Target, a bacterial type I site-specific deoxyribonuclease: MKIEWERNLVEKPFCEQLKAMGWEWIEGDPDLPESTERASSREVLLKGRLARSLHKINLRDGKPWLDDPRIARAIRDLEQAAGHRLMEINQAATELLLKGTAADGLPDWDQGRPKSVKFVDFENCRNNDFLVINQFKVELTSGRGHVIPDAVLFVNGIPLVVAEFKSPGIESPLQEAINQLLRYSNSWLRTRDKV

Starting antibody Fv, numbered sequentially along each chain: VH: EVQLQQSGVELVRAGSSVKMSCKASGYSSTILDINWVKQRPGQGLEWIGYNNFLSGETTYNEKFKGKTTLTVDKSSNTAYMQLRSLTSEDSAVYFCARSIITEEDPYKTYWGQGTTLTVSS VL: DIQMTQIPSSLSASLGDRVSISCRASQDISSLLNWYQQKPDGTIKLLIYFAFNLSSGVPSRFSGSGSGTDYSLTISNLEQEDIATYFCQQFDETTITFGGGTKLEIK

Co-folded model of the target and the binder:
Amino acid sequence: MKIEWERNLVEKPFCEQLKAMGWEWIEGDPDLPESTERASSREVLLKGRLARSLHKINLRDGKPWLDDPRIARAIRDLEQAAGHRLMEINQAATELLLKGTAADGLPDWDQGRPKSVKFVDFENCRNNDFLVINQFKVELTSGRGHVIPDAVLFVNGIPLVVAEFKSPGIESPLQEAINQLLRYSNSWLRTRDKV
Amino acid sequence: EVQLQQSGVELVRAGSSVKMSCKASGYSSTILDINWVKQRPGQGLEWIGYNNFLSGETTYNEKFKGKTTLTVDKSSNTAYMQLRSLTSEDSAVYFCARSIITEEDPYKTYWGQGTTLTVSS
Amino acid sequence: DIQMTQIPSSLSASLGDRVSISCRASQDISSLLNWYQQKPDGTIKLLIYFAFNLSSGVPSRFSGSGSGTDYSLTISNLEQEDIATYFCQQFDETTITFGGGTKLEIK
């Protein structure tokens, strides 16, 4: 259980900093899954945001081309690869985030060949949706317990960074939160910062 | 505001065909999908099929293959459904529905007012 | 095709009540589910998409929940305008199926 002053001294200032940098912030409530754009605490994908982003960043001649069935399939592909756990990156999920998934082509486009569907726009990062949610409760798939990360950072509704803050009274609670964020962002940073 | 305007009431004889329309108006965003839905009196909703507005591609509920033809006219922003070989079982209200995704409204489905078809013997 | 079982088929409640309508899919549909309202005059509108998200303009007394195969629509603090028939709809496959509907009446 997170104490009230830790929220006020570390967690909230962190979210305010991200908001000042252009991120959207939603304050979570572990007792109210609906406060975090989900039908259940068992889900980690924010499917409304993901659907919007998939539509926006996947273009044919500069125009959105993914219809509802193709969006639904792409969401399904990601969920099957990543599972229902926070920040669970495995080889299949990493390949989907880097390369996209495939969708059935259109009969009048490239002879109906399958097309790549992007989950993240690595070429123009401003096309992506950036969201932080504090107090993001996740029920374990076993049904026996839960985790409540202090903050989760989403790109296009996909949870890529998980942060845990320490109580005040440690050297620097804000600096420690930044260090924790860096430790949890390893997979996503590797996929973005290749040199 | 987005509106889907469907053609009016149809009273037709059994054995004939009818073609009804669904026109989007009131904004300028891209239309990707049009779905058609049947509702017989006092009954639930039954999906007929859909068009992809970019390609004209169709997917039909197997029950309605051979009964229906779905088409689009991009220039008028209008979708059409033709029903053929009409019987009394085709008497129903027919709805069109479409999804619109914008930056402000990330997923919204709009429904037309319905076209009432009555098939007389 | 994915079968959608909607319960109850009809429901009678008082103004101010809280009611829930359930929808069960024959297989896991991963929250790829919408809820619709059909007014007595026959007009239909989207209430909820992806099992949870309120469509713009929908009052906050409507809420969606669920996962896997089991989903529900909850209406709190019932108002006279909530007299309608409610439908769930899955879109996890290329074919679309609807629940049988729930007719809501106010006592």

All structures, and all gains, losses and neutral effects, were computed rather than measured.

## Light N53R

Following light N53R, the complex showed weaker predicted binding than the template, at this point the starting design. N53, in CDR-L2, had grazed target E37 and G48. The arginine only grazed E37 and formed no salt bridge, despite the opposite charge. These marginal contacts did not explain the loss, and the asparagine stayed.

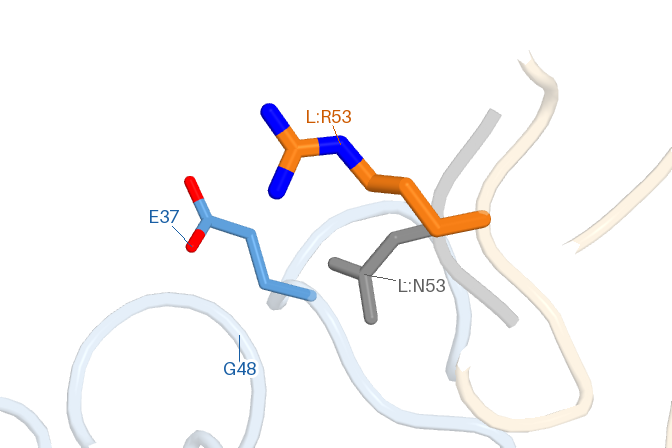
Light N53R near target E37 and G48, with the old side chain in gray, the new one in orange and target residues in blue. Dashes in these pictures mark polar contacts in a single prediction; some don't hold up in repeat predictions, and the text doesn't count them.

## Heavy D33A

With heavy D33A, binding was expected to stay about level with the template. D33, in CDR-H1, lay against target D67 and hydrogen-bonded to the backbone of target D68, but also brought its negative charge close to both. Alanine made no lasting contact, and heavy E57 lost its packing against target P107. Relief of repulsion may have offset the lost interactions. The replacement was not kept.

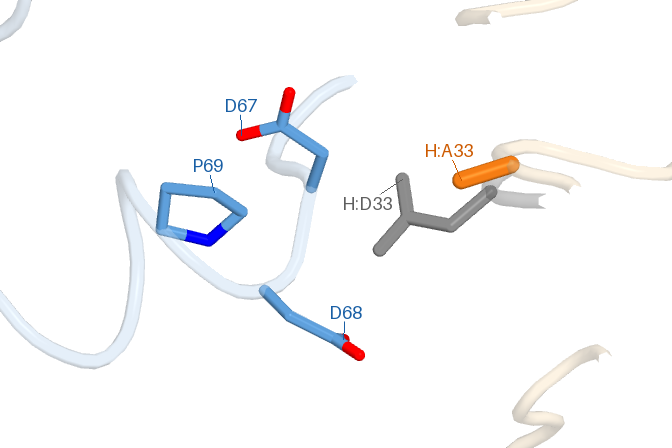
Heavy D33A beside target D67, D68 and P69.

## Heavy D33K

Heavy D33K on the target: a probable large impairment. A positive side chain might have seemed a natural partner for target D67 and D68, but the variant could not be placed reliably on the target. Lysine may have been too long for the space that aspartate occupied, though there were no dependable contacts to confirm this. The template kept D33.

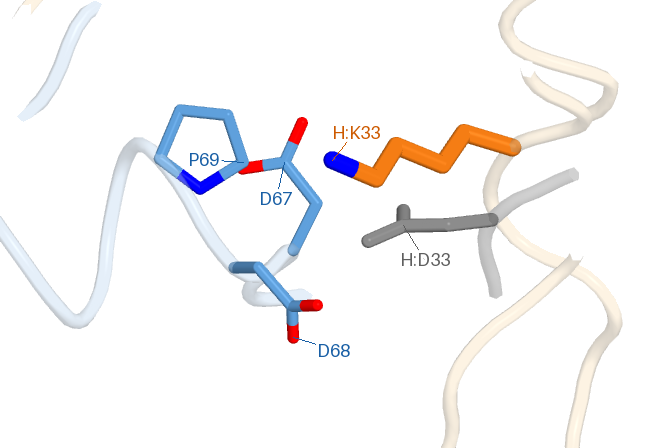
Heavy D33K with target D67, D68 and P69.

## Heavy D33S

The heavy D33S change was predicted to be roughly neutral for binding. Like alanine, serine held no stable contact, giving up the packing and hydrogen bond along with the repulsion from target D67 and D68. Together, the variants here suggested that a short side chain mattered more than a complementary charge. D33 remained.

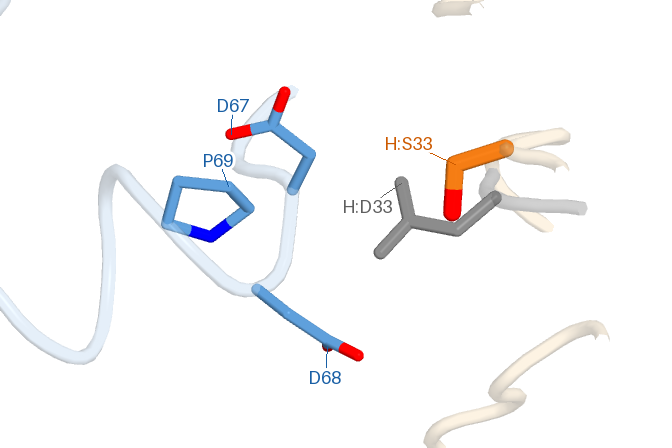
Heavy D33S next to target D67, D68 and P69.

## Heavy S55N

After heavy S55N, the complex showed much weaker computed binding. S55, in CDR-H2, had skimmed the target loop at L106, P107 and D108. Asparagine packed against L106, while heavy E57 lost contact with target P107 and light S67 gained contact with target E43. The larger side chain may have nudged the binder into a poorer position, but the contacts did not account for so large a drop. Serine was retained.

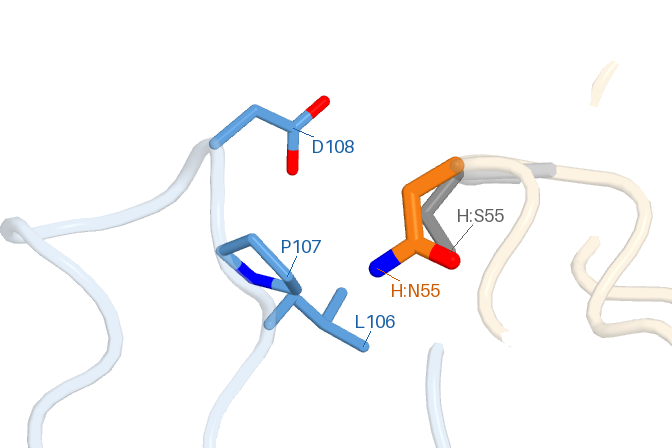
Heavy S55N beside target L106, P107 and D108.

## Light F52D

With light F52D, binding was expected to fall far below that of the template. The phenylalanine, in CDR-L2, had rested on target E34, E37, R38 and A39, whereas the aspartate variant gave no trustworthy bound structure. A plausible cause was repulsion between the new carboxylate and the two target glutamates. The variant was set aside.

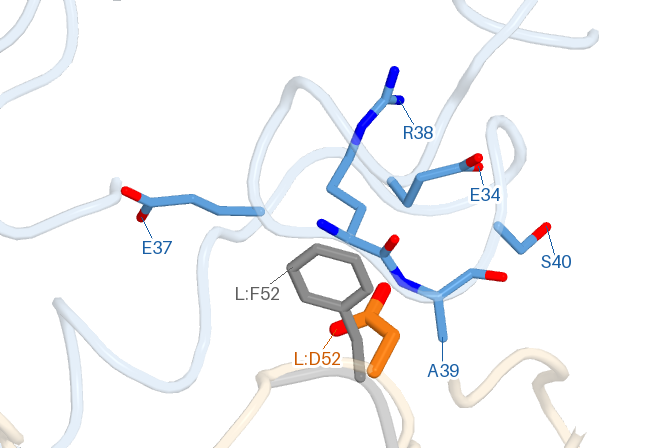
Light F52D, laid onto the template's pose, with target E34, E37, R38, A39 and S40.

## Light L32F

Light L32F on the target: a probable large improvement. Leucine at this CDR-L1 position had packed only against target A72. Phenylalanine kept that contact and reached I75 and R76 on the next turn of the target helix. Its broad ring probably covered more nonpolar surface, including the hydrocarbon stem of the arginine. This apparently outweighed the packing lost between heavy E57 and target P107, and between light S30 and target R76. The variant became the template.

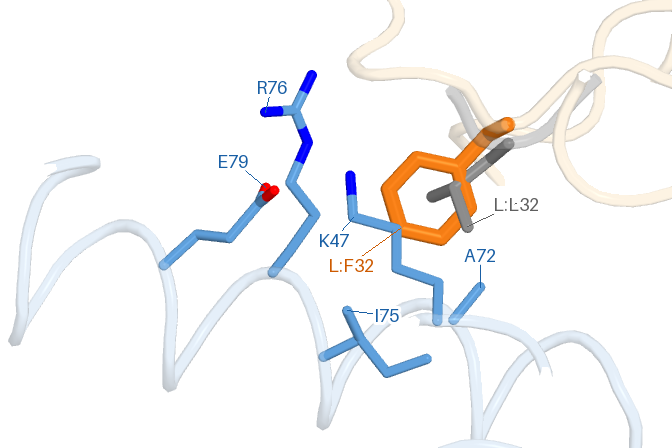
Light L32F among target K47, A72, I75, R76 and E79.

## Heavy E57L

The heavy E57L change was predicted to hurt binding severely. E57, in CDR-H2, had formed a salt bridge with target R70 while sitting near the like charge of target D67. Leucine found no steady partner, and heavy L32 lost its packing against target W65. Both heavy 57 and heavy D33 were relieved of repulsion from D67, so the salt bridge and packing seemed worth more than that relief. Glutamate stayed.

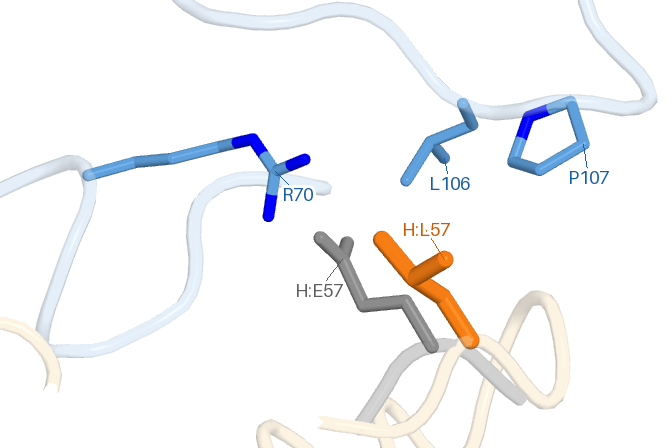
Heavy E57L near target R70, L106 and P107.

## Heavy E103Q

Following heavy E103Q, modelled binding was essentially unchanged. E103, in CDR-H3, had only brushed target R52 and K56, so removing its charge broke no salt bridge. The glutamine hydrogen-bonded to R52 through its own backbone, with no evident benefit. The template was left as it was.

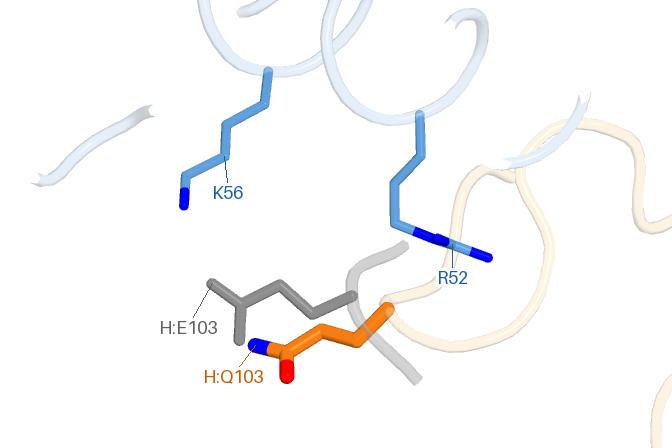
Heavy E103Q with target R52 and K56.

## Heavy T30I

With heavy T30I, binding was expected to remain close to that of the template. In CDR-H1, isoleucine turned threonine's glancing contact with target P64 into packing, and light S30 gained a hydrogen bond to target R76. The proline contact may have been too peripheral to matter. The replacement was not carried forward.

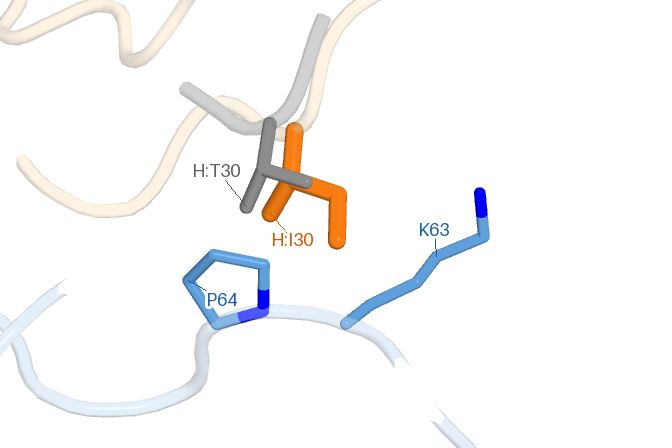
Heavy T30I beside target K63 and P64.

## Light T94Q

Light T94Q on the target: probably a wash. Neither threonine nor the longer glutamine made a persistent contact from this CDR-L3 position, which likely explained why exchanging one polar group for another did so little. T94 was retained.

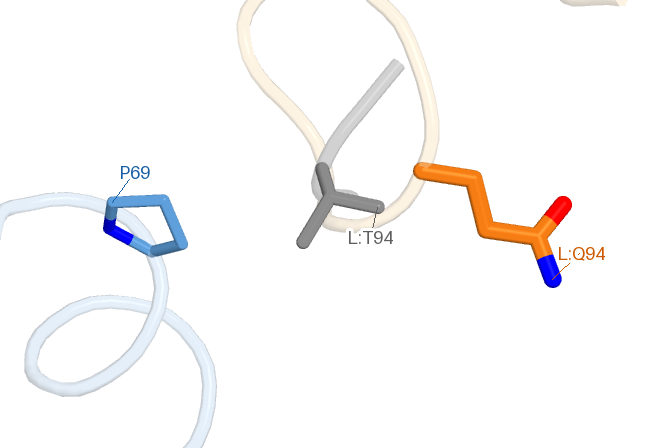
Light T94Q with target P69.

## Heavy L32M

The heavy L32M change was computed to be about neutral for binding. Leucine, in CDR-H1, packed against target W65, L66 and D67, and methionine met the same residues. This loop appeared to accept either nonpolar side chain of similar size. The template kept leucine.

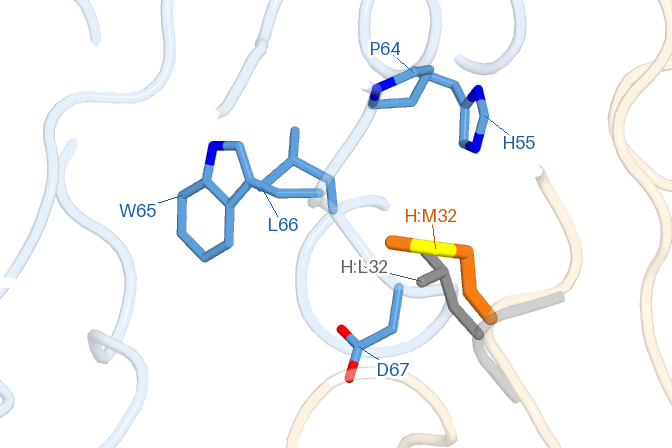
Heavy L32M among target H55, P64, W65, L66 and D67.

## Light S30W

After light S30W, predicted binding was greatly impaired. The serine hydroxyl, in CDR-L1, had hydrogen-bonded to target K47 and E79. Tryptophan preserved only the bond from its backbone to K47 and instead lay against target R76, E79 and H84, while light F91 gained packing on target A72. The added packing apparently could not replace a small polar group fitted between two charged residues. Serine stayed.

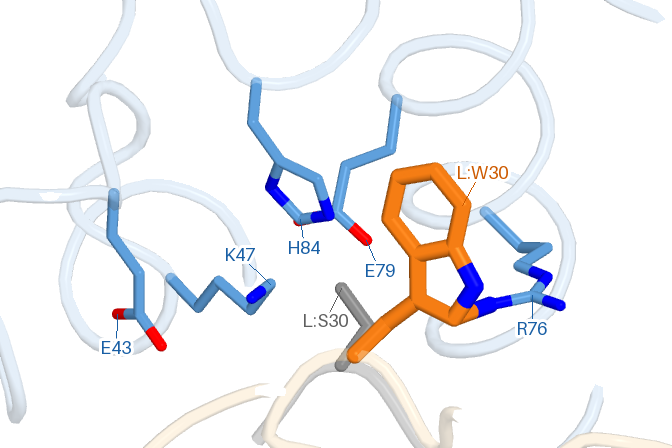
Light S30W with target E43, K47, R76, E79 and H84.

## Light F52Y

With light F52Y, binding was expected to hold roughly level. Tyrosine reproduced phenylalanine's contacts with target E34, E37, R38 and A39 and added a hydrogen bond to the E34 backbone. That bond may only have repaid the cost of taking the hydroxyl out of water. The replacement was not adopted.

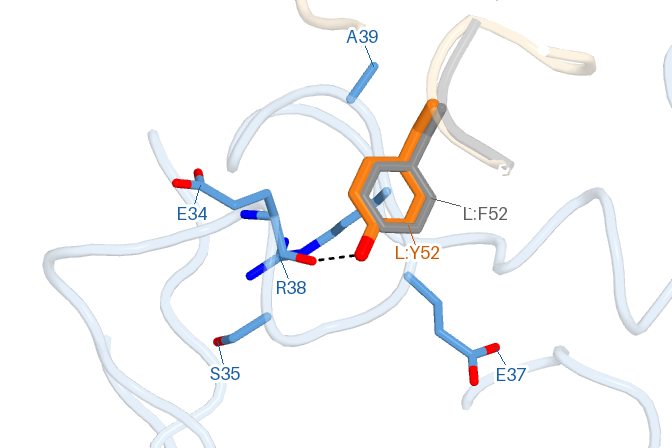
Light F52Y beside target E34, S35, E37, R38 and A39.

## Light Y49F

Light Y49F on the target: probably no real difference. This framework residue made only faint contact with target G48, with or without its hydroxyl, suggesting that the group contributed little to the interface. Y49 remained.

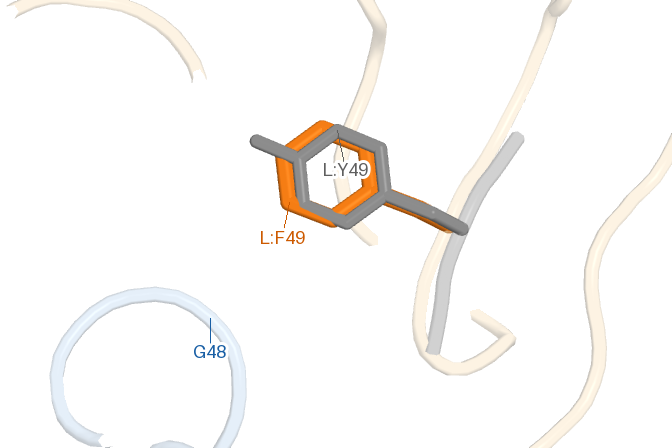
Light Y49F near target G48.

## Light F52A

The light F52A change was predicted to help binding. Alanine kept the packing against target R38 and A39 and gave up the ring's contacts with target E34 and E37. Lost contacts alone did not explain a gain. A small, uncharged side chain may have let CDR-L2 settle more comfortably than either aromatic ring did, without the repulsion suspected for aspartate. The variant became the template.

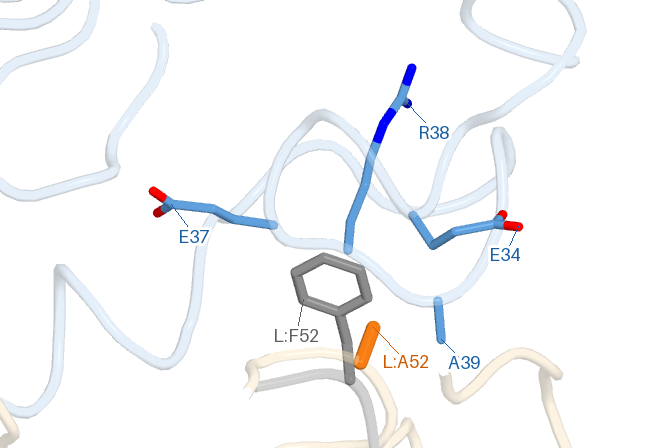
Light F52A with target E34, E37, R38 and A39.

## Final design and target preferences

The best design, carrying light L32F + light F52A, was predicted to bind far better than the start: VH: EVQLQQSGVELVRAGSSVKMSCKASGYSSTILDINWVKQRPGQGLEWIGYNNFLSGETTYNEKFKGKTTLTVDKSSNTAYMQLRSLTSEDSAVYFCARSIITEEDPYKTYWGQGTTLTVSS VL: DIQMTQIPSSLSASLGDRVSISCRASQDISSFLNWYQQKPDGTIKLLIYFAANLSSGVPSRFSGSGSGTDYSLTISNLEQEDIATYFCQQFDETTITFGGGTKLEIK

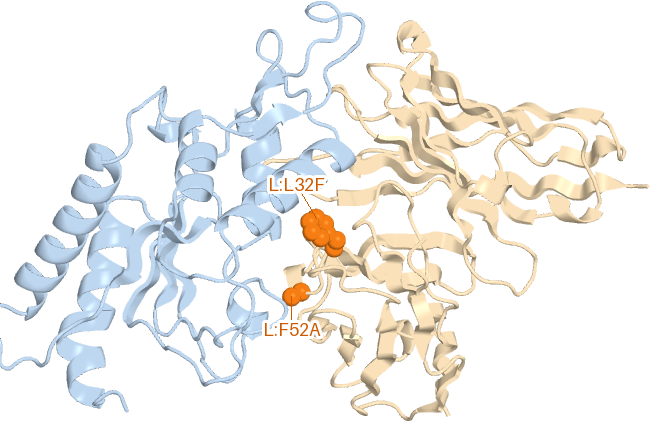
The final complex, with the target in pale blue, the binder in pale orange and the side chains of light F32 and A52 as orange spheres.

The final interface was modelled with confidence. On the light chain, the predictions favored an aromatic ring at 32 against target A72, I75 and R76, a small hydrogen-bonding residue at 30 for target K47 and E79, and a small, uncharged one at 52 beside target R38 and A39. Light F50 packed against target K47, G48, A51 and I75, and light D92 formed a salt bridge with target R76, although neither was varied.

On the heavy chain, they favored an acid at 57 to pair with target R70, a medium-sized nonpolar residue at 32 against target W65 to D67, and short side chains at 33 and 55. Heavy Y50, N52 and S99, also untested, supplied hydrogen bonds to target D67 or D68.

The predictions argued against lysine at heavy 33, asparagine at heavy 55, leucine at heavy 57, tryptophan at light 30, aspartate at light 52 and arginine at light 53. Placing a positive charge near target acids was not enough, and extra bulk paid off only at light 32, where it extended existing packing along a target helix.